Biochemist: A lone cysteine stands out at this site, in a loop of our target, a putative zinc ribbon domain-containing protein from Methanococcoides.

The target reads: MDMKEFEGMVFCQSCGMPLGKDEDFGTNADGIKNDEYCLYCYQTGKFTQPDITLEEMIEQTSKAIDKEGVMSLEEAKELSQQNIPKLKRWK

The starting antibody Fv reads: VH: EVQLVESGGGLVQPGGSLRLSCAASGFTSDYYAMHWVRQAPGKGLEWVASINDYNGRTYYADSVKGRFTISADTSKNTAYLQMNSLRAEDTAVYYCARNNLSGWRILVTRAEYWGQGTLVTVSS VL: DIQMTQSPSSLSASVGDRVTITCRASQSKFTYVAWYQQKPGKAPKLLIYSSTRLQSGVPSRFSGSRSGTDFTLTISSLQPEDFATYYCQQNKLGSPPLTFGQGTKVEIK

The two are predicted to dock like this:
Amino acid sequence: MDMKEFEGMVFCQSCGMPLGKDEDFGTNADGIKNDEYCLYCYQTGKFTQPDITLEEMIEQTSKAIDKEGVMSLEEAKELSQQNIPKLKRWK
Amino acid sequence: EVQLVESGGGLVQPGGSLRLSCAASGFTSDYYAMHWVRQAPGKGLEWVASINDYNGRTYYADSVKGRFTISADTSKNTAYLQMNSLRAEDTAVYYCARNNLSGWRILVTRAEYWGQGTLVTVSS
Amino acid sequence: DIQMTQSPSSLSASVGDRVTITCRASQSKFTYVAWYQQKPGKAPKLLIYSSTRLQSGVPSRFSGSRSGTDFTLTISSLQPEDFATYYCQQNKLGSPPLTFGQGTKVEIK
């Protein structure tokens, strides 16, 4: 599993979603685009799910990838378990 | 209305060069992948080359490596295929194709939109 | 190197028939398949993406399925406009090449 094709792409530092368009980014308290988190994870300067655990985020993200038809749920779980713990939100 | 229009095909002698263009219009995505796919007369589809807009990376089929170069000019919404050292086996209709990249779907590559094709004939 | 083996190479069918076309991939992990329809003199048209997802505007009689490395396109009740050549296309997660199967020509019986 090789993500080298996506080097230089910005990824949500909470869930790992690729951020291509400005509309994919979350917002700061002043409404300006946040550069690190996606619209689903971060709005108005706050995490939308401040109490979610790392394990819950992995499960939630895996289901989202599966729902979009990108890959199977099992494959999405493998990808998410490998990548999400490395993101800024989770150290 | 989205549209892809190929141009630059024609008759060329073996060893010659040709530059194909693929002009895109009506697309609203900030990021995309562009592909060249060819089809020899009476044959199936063969992927030739791809370029990802967001990092500029290029990819080539083994049959064309070192001879063909894919590029893109974002300011003109146009992708190019420079074909050098052409051979009879390169004779085909060349299609450009595109997929838009957004959200989780950026992780997949497919030929979502297609142009009409441009014919390249390599013959003595 | 990814290889796609598409079968059959051609088939004859009548309007109303159930038609099944199969692609076998050489790799299974992080692999998906798209299906395309091509009529003579026209560019291919995307029907199914990510193995099972119907492209917008494509009739619901088209469906895709996956079992391990076997990917299937099904036309539940063949219509006159469905006589065409069909191609599968595989790649690994977000990565070229776009590897096409050899094609299946569906002809009127």

Structural biologist: All structures here are modelled, and every verdict on binding is a prediction drawn from them rather than a measurement. Numbering runs sequentially along each chain. Antibody residues carry VH or VL; the others are the target's.

Biochemist: The first round changes I to V at VH 106, F to L at VL 30 and T to A at VL 31. Does that enhance binding?

Structural biologist: No, predicted binding is about the same, so the start remains the incumbent. In CDR-H3, the shorter VH V106 keeps P18 but loses M9. VL L30 gives up the packing against E75, and VL 31 has no steady contact either way.

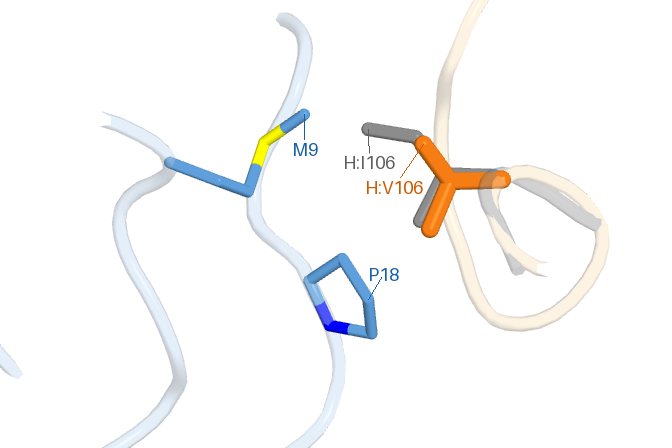
I to V at VH 106 beside M9 and P18, with the old side chain gray, the new one orange and target residues blue. Only one of the repeated predictions is pictured each time, with dashes for its possible hydrogen bonds; the discussion ignores those that don't recur across predictions.

Biochemist: Is a variant with Y to F at VH 54, F to L at VL 30 and R to L at VL 53 a stronger binder?

Structural biologist: No, it's predicted to be weaker. VH F54 still packs on F6 and M9 but lacks the hydroxyl to bond with the E5 backbone. VL L53 loses arginine's hydrogen bonds to the D66 and K67 backbone, and VL L30 only grazes the target. The lost bonds plausibly matter.

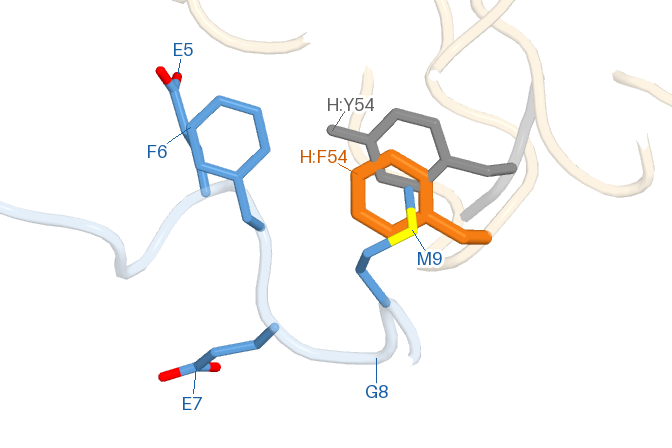
Y to F at VH 54, near target residues E5 to M9.

Biochemist: Do Y to L at VH 54, G to A at VH 103 and R to I at VH 105 strengthen or weaken the complex?

Structural biologist: They weaken it greatly in the prediction, and no reliable binding position emerges. VH 54 loses its ring and hydroxyl, VH 103 adds a methyl near M17 and P18, and isoleucine cannot replace VH R105's salt bridge to E68. Any could be responsible.

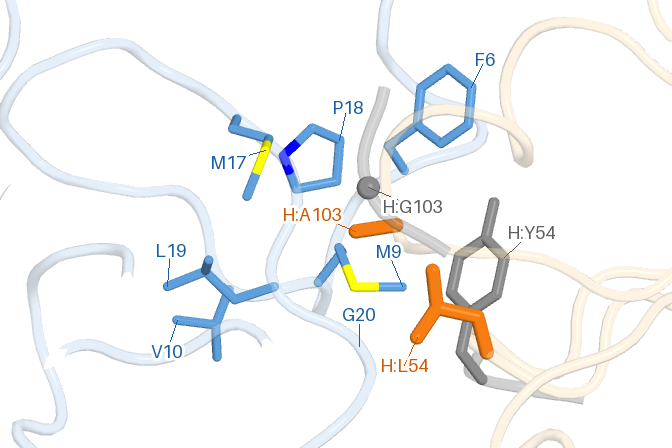
Y to L at VH 54 and G to A at VH 103, laid onto the earlier pose near F6, M9, M17 and P18.

Biochemist: Do Y to D at VH 31 and K to S at VL 29 leave affinity intact?

Structural biologist: No, predicted affinity drops. The tyrosine lay against M9 and G20, whereas aspartate just brushes G20. VL S29 also forfeits lysine's salt bridge with E78.

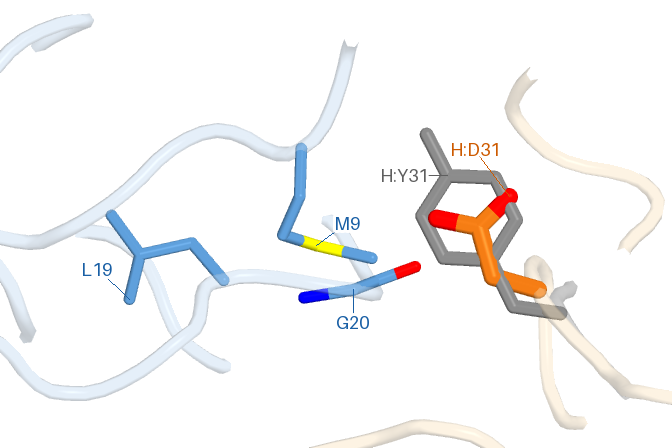
Y to D at VH 31, beside M9, L19 and G20.

Biochemist: Do T to R at VH 28, W to I at VH 104 and S to Y at VL 50 enhance binding?

Structural biologist: No, predicted binding falls sharply, and the model cannot place the antibody with confidence. VH W104 spanned the C15 to P18 loop and helical T61, I65 and E68, probably too much surface for isoleucine. But tyrosine might also crowd G69, whose backbone VL S50 bonded. VH T28 had no steady contact.

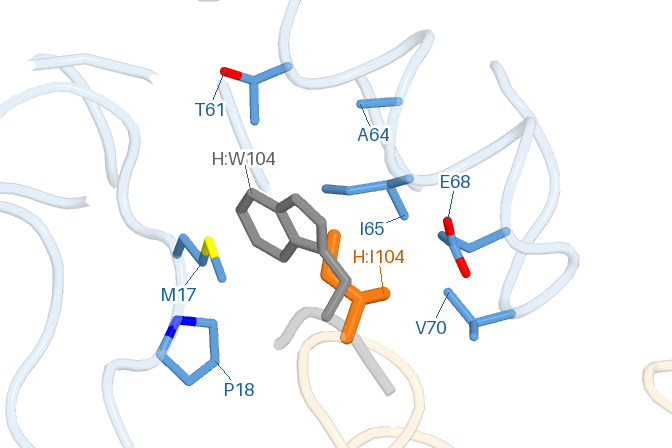
W to I at VH 104, among M17, P18, T61, I65 and E68.

Biochemist: Take Y to D at VH 31, N to D at VH 52 and I to R at VH 106. A stronger binder?

Structural biologist: Yes, stronger by prediction, and it becomes the incumbent. VH R106 keeps isoleucine's packing on M9 and P18, and its charge may suit this acidic target. VH D31 now meets K21, though close to the like-charged D24, while VH D52 loses a faint touch on E5. Nearby, VH D30 gains a salt bridge with K21, and VH Y54 moves from F6 and M9 to G20. No single mutation can take the credit.

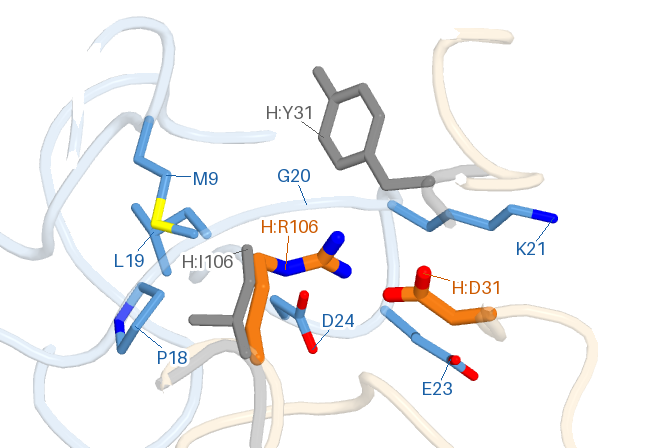
I to R at VH 106 and Y to D at VH 31, near M9, P18, K21 and D24.

Biochemist: Do Y to N at VL 32 and P to R at VL 97 strengthen or weaken that complex?

Structural biologist: They strengthen it in the model, and both carry forward. The contacts don't explain why: the tyrosine packed on M71 and hydrogen-bonded to E75, whereas asparagine only skims V70 and M71. VL 97 has no steady contact before or after.

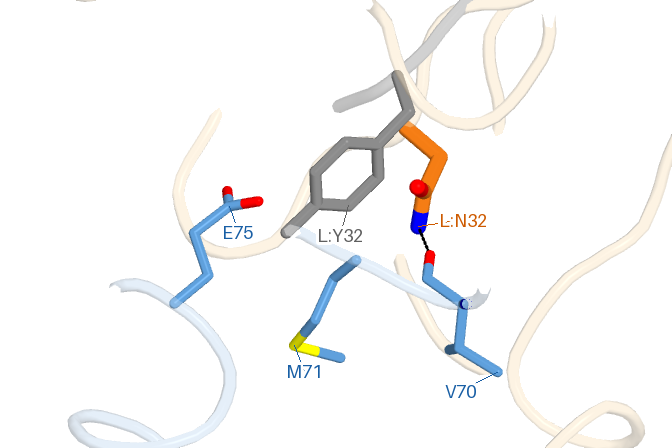
Y to N at VL 32, beside V70, M71 and E75.

Biochemist: Do R to L at VH 106 and R to F at VH 110 leave affinity intact?

Structural biologist: No, computed affinity drops. Leucine keeps P18 and trades G20 for L19, while VH F110 loses a marginal contact with G69. Backbone bonds from VL S50 to V70 and VL R53 to M71 also disappear. Shedding positive charge may hurt against so acidic a partner.

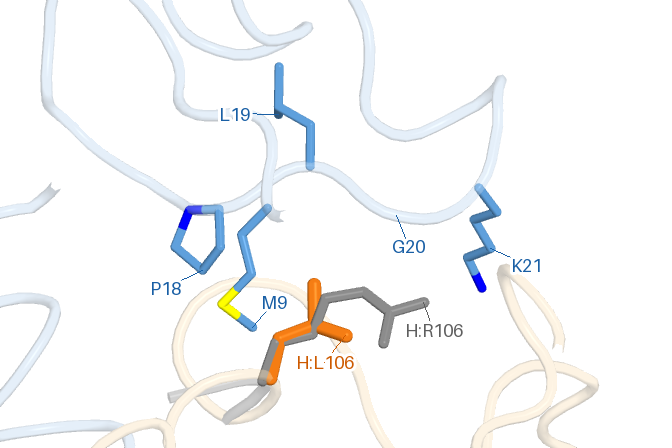
R to L at VH 106, near P18, L19 and G20.

Biochemist: Do G to S at VH 103, T to S at VL 31 and N to R at VL 32 enhance binding?

Structural biologist: No, they reduce predicted binding, although VL R32 packs on M71 and forms a salt bridge with E75. Both serines remain at the margins, like the residues they replace, so the contacts offer no clear cause.

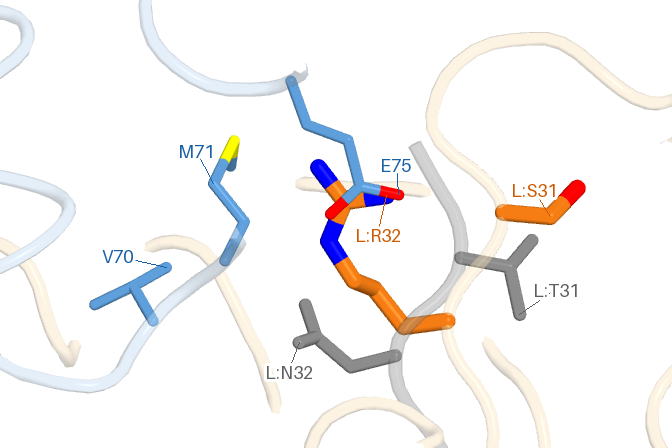
N to R at VL 32 and T to S at VL 31, near V70, M71 and E75.

Biochemist: With D to M at VH 53, N to D at VH 100 and S to T at VL 50, is the binder stronger?

Structural biologist: Yes, it's predicted to be, and this is the new incumbent. VL T50 keeps serine's bond to the G69 backbone, drops the one to V70, and packs on G69 and M71, presumably helped by its methyl. VL F30 also settles against M71 and E75. Neither VH position contacts the target steadily, though indirect effects are possible.

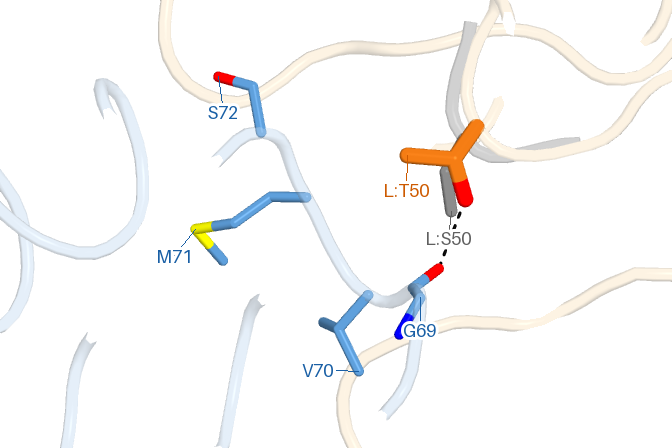
S to T at VL 50, beside the loop from G69 to S72.

Biochemist: Do R to K at VH 57 and N to Y at VL 91 strengthen or weaken the complex?

Structural biologist: Neither, the prediction says, so the incumbent stays. Arginine bonds to the backbone of E7 and G8; lysine holds only E7. VL 91 has no steady contact either way, and VH R110 picks up a bond to the G69 backbone.

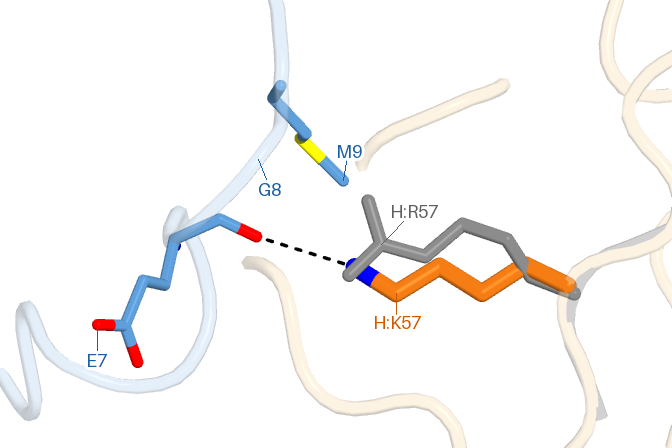
R to K at VH 57, beside E7, G8 and M9.

Biochemist: Do R to K at VH 57, N to F at VL 32 and T to S at VL 50 leave affinity intact?

Structural biologist: No, modelled affinity drops. In the incumbent, VL N32 hydrogen-bonds to E75; phenylalanine cannot, and rests on M71, which VL F30 leaves. VL S50 regains the V70 bond but loses threonine's packing, and VH K57 scarcely reaches E7 and G8.

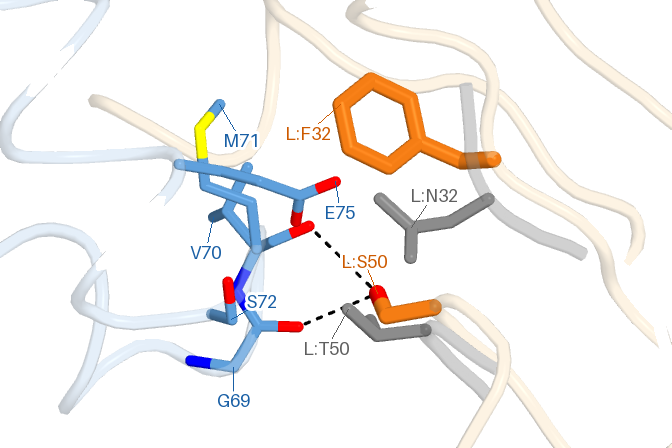
T to S at VL 50 and N to F at VL 32, near G69, M71 and E75.

Biochemist: Do W to V at VH 104, K to H at VL 29 and T to N at VL 31 enhance binding?

Structural biologist: No, the predicted loss is large. Valine retains M17, I65 and E68 and touches V70, but abandons C15, G16, P18, T61 and A64. VL H29 exchanges the E78 salt bridge for packing on M1, while VL 31 stays peripheral. Both variants lacking the tryptophan fare very poorly, suggesting it anchors the interface, though neither isolates it.

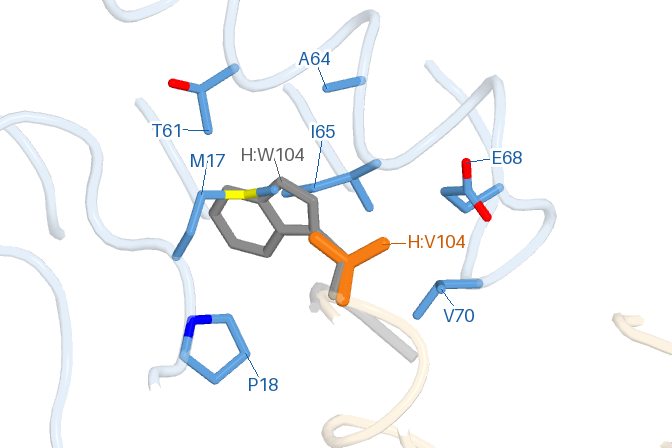
W to V at VH 104, among M17, P18, T61, A64 and I65.

Biochemist: Is R to K at VH 57 with T to I at VL 31 a stronger binder?

Structural biologist: No, it's expected to bind about as well, and isn't kept. Lysine again bonds to the E7 backbone, and isoleucine, like threonine, hardly meets E75.

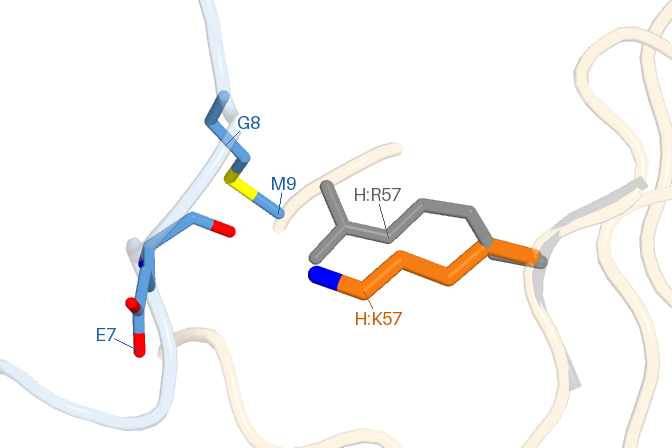
R to K at VH 57, with E7, G8 and M9 alongside.

Biochemist: Do R to K at VH 57 and N to F at VL 32 strengthen or weaken the complex?

Structural biologist: They weaken it, by prediction. VL F32 again swaps the E75 bond for packing on M71, and VL F30 loses both M71 and E75. VH K57 keeps its E7 bond and was tolerated in other pairings, so phenylalanine is the likelier cause.

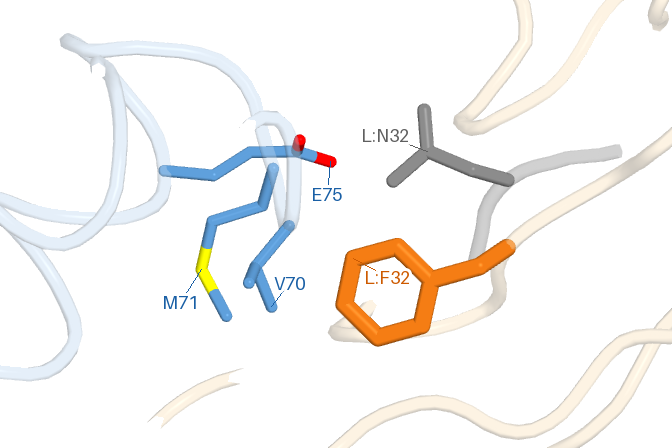
N to F at VL 32, beside V70, M71 and E75.

Biochemist: Which design comes out best?

Structural biologist: The incumbent from round ten, predicted to bind far better than the start, with a confidently modelled interface. It carries VH D31, D52, M53, D100 and R106, and VL N32, T50 and R97.

Its sequence is: VH: EVQLVESGGGLVQPGGSLRLSCAASGFTSDDYAMHWVRQAPGKGLEWVASIDMYNGRTYYADSVKGRFTISADTSKNTAYLQMNSLRAEDTAVYYCARNDLSGWRRLVTRAEYWGQGTLVTVSS VL: DIQMTQSPSSLSASVGDRVTITCRASQSKFTNVAWYQQKPGKAPKLLIYTSTRLQSGVPSRFSGSRSGTDFTLTISSLQPEDFATYYCQQNKLGSPRLTFGQGTKVEIK

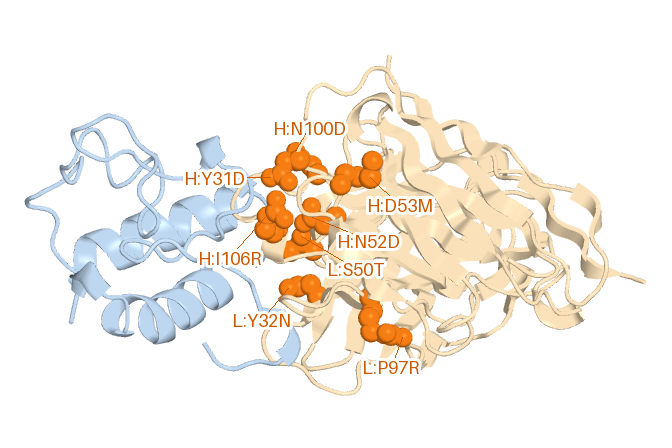
The final complex, target pale blue and binder pale orange, with side chains that differ from the start as orange spheres.

Biochemist: What does this target want from a binder?

Structural biologist: The predictions favor tryptophan at VH 104, between the C15 to P18 loop and the T61 to E68 helix, with VH L107 and V108 covering hydrophobic F6 and V70. They favor positive side chains facing acids: VH R105 at E68, VL K29 at E78 and VL R53 at D66. The best design also lays VH R106 across M9 and P18, and pairs VH D30 with K21.

Exposed backbone suits hydrogen-bond donors, such as VH Y54, arginine or lysine at VH 57, and VL T50. Near M71 and E75, the models prefer an aromatic at VL 30 beside a small polar asparagine at VL 32. With the caveat that mutations always came in groups, they argue against shrinking VH 104, putting bulk at VL 32, or removing the charges that meet the target's acids.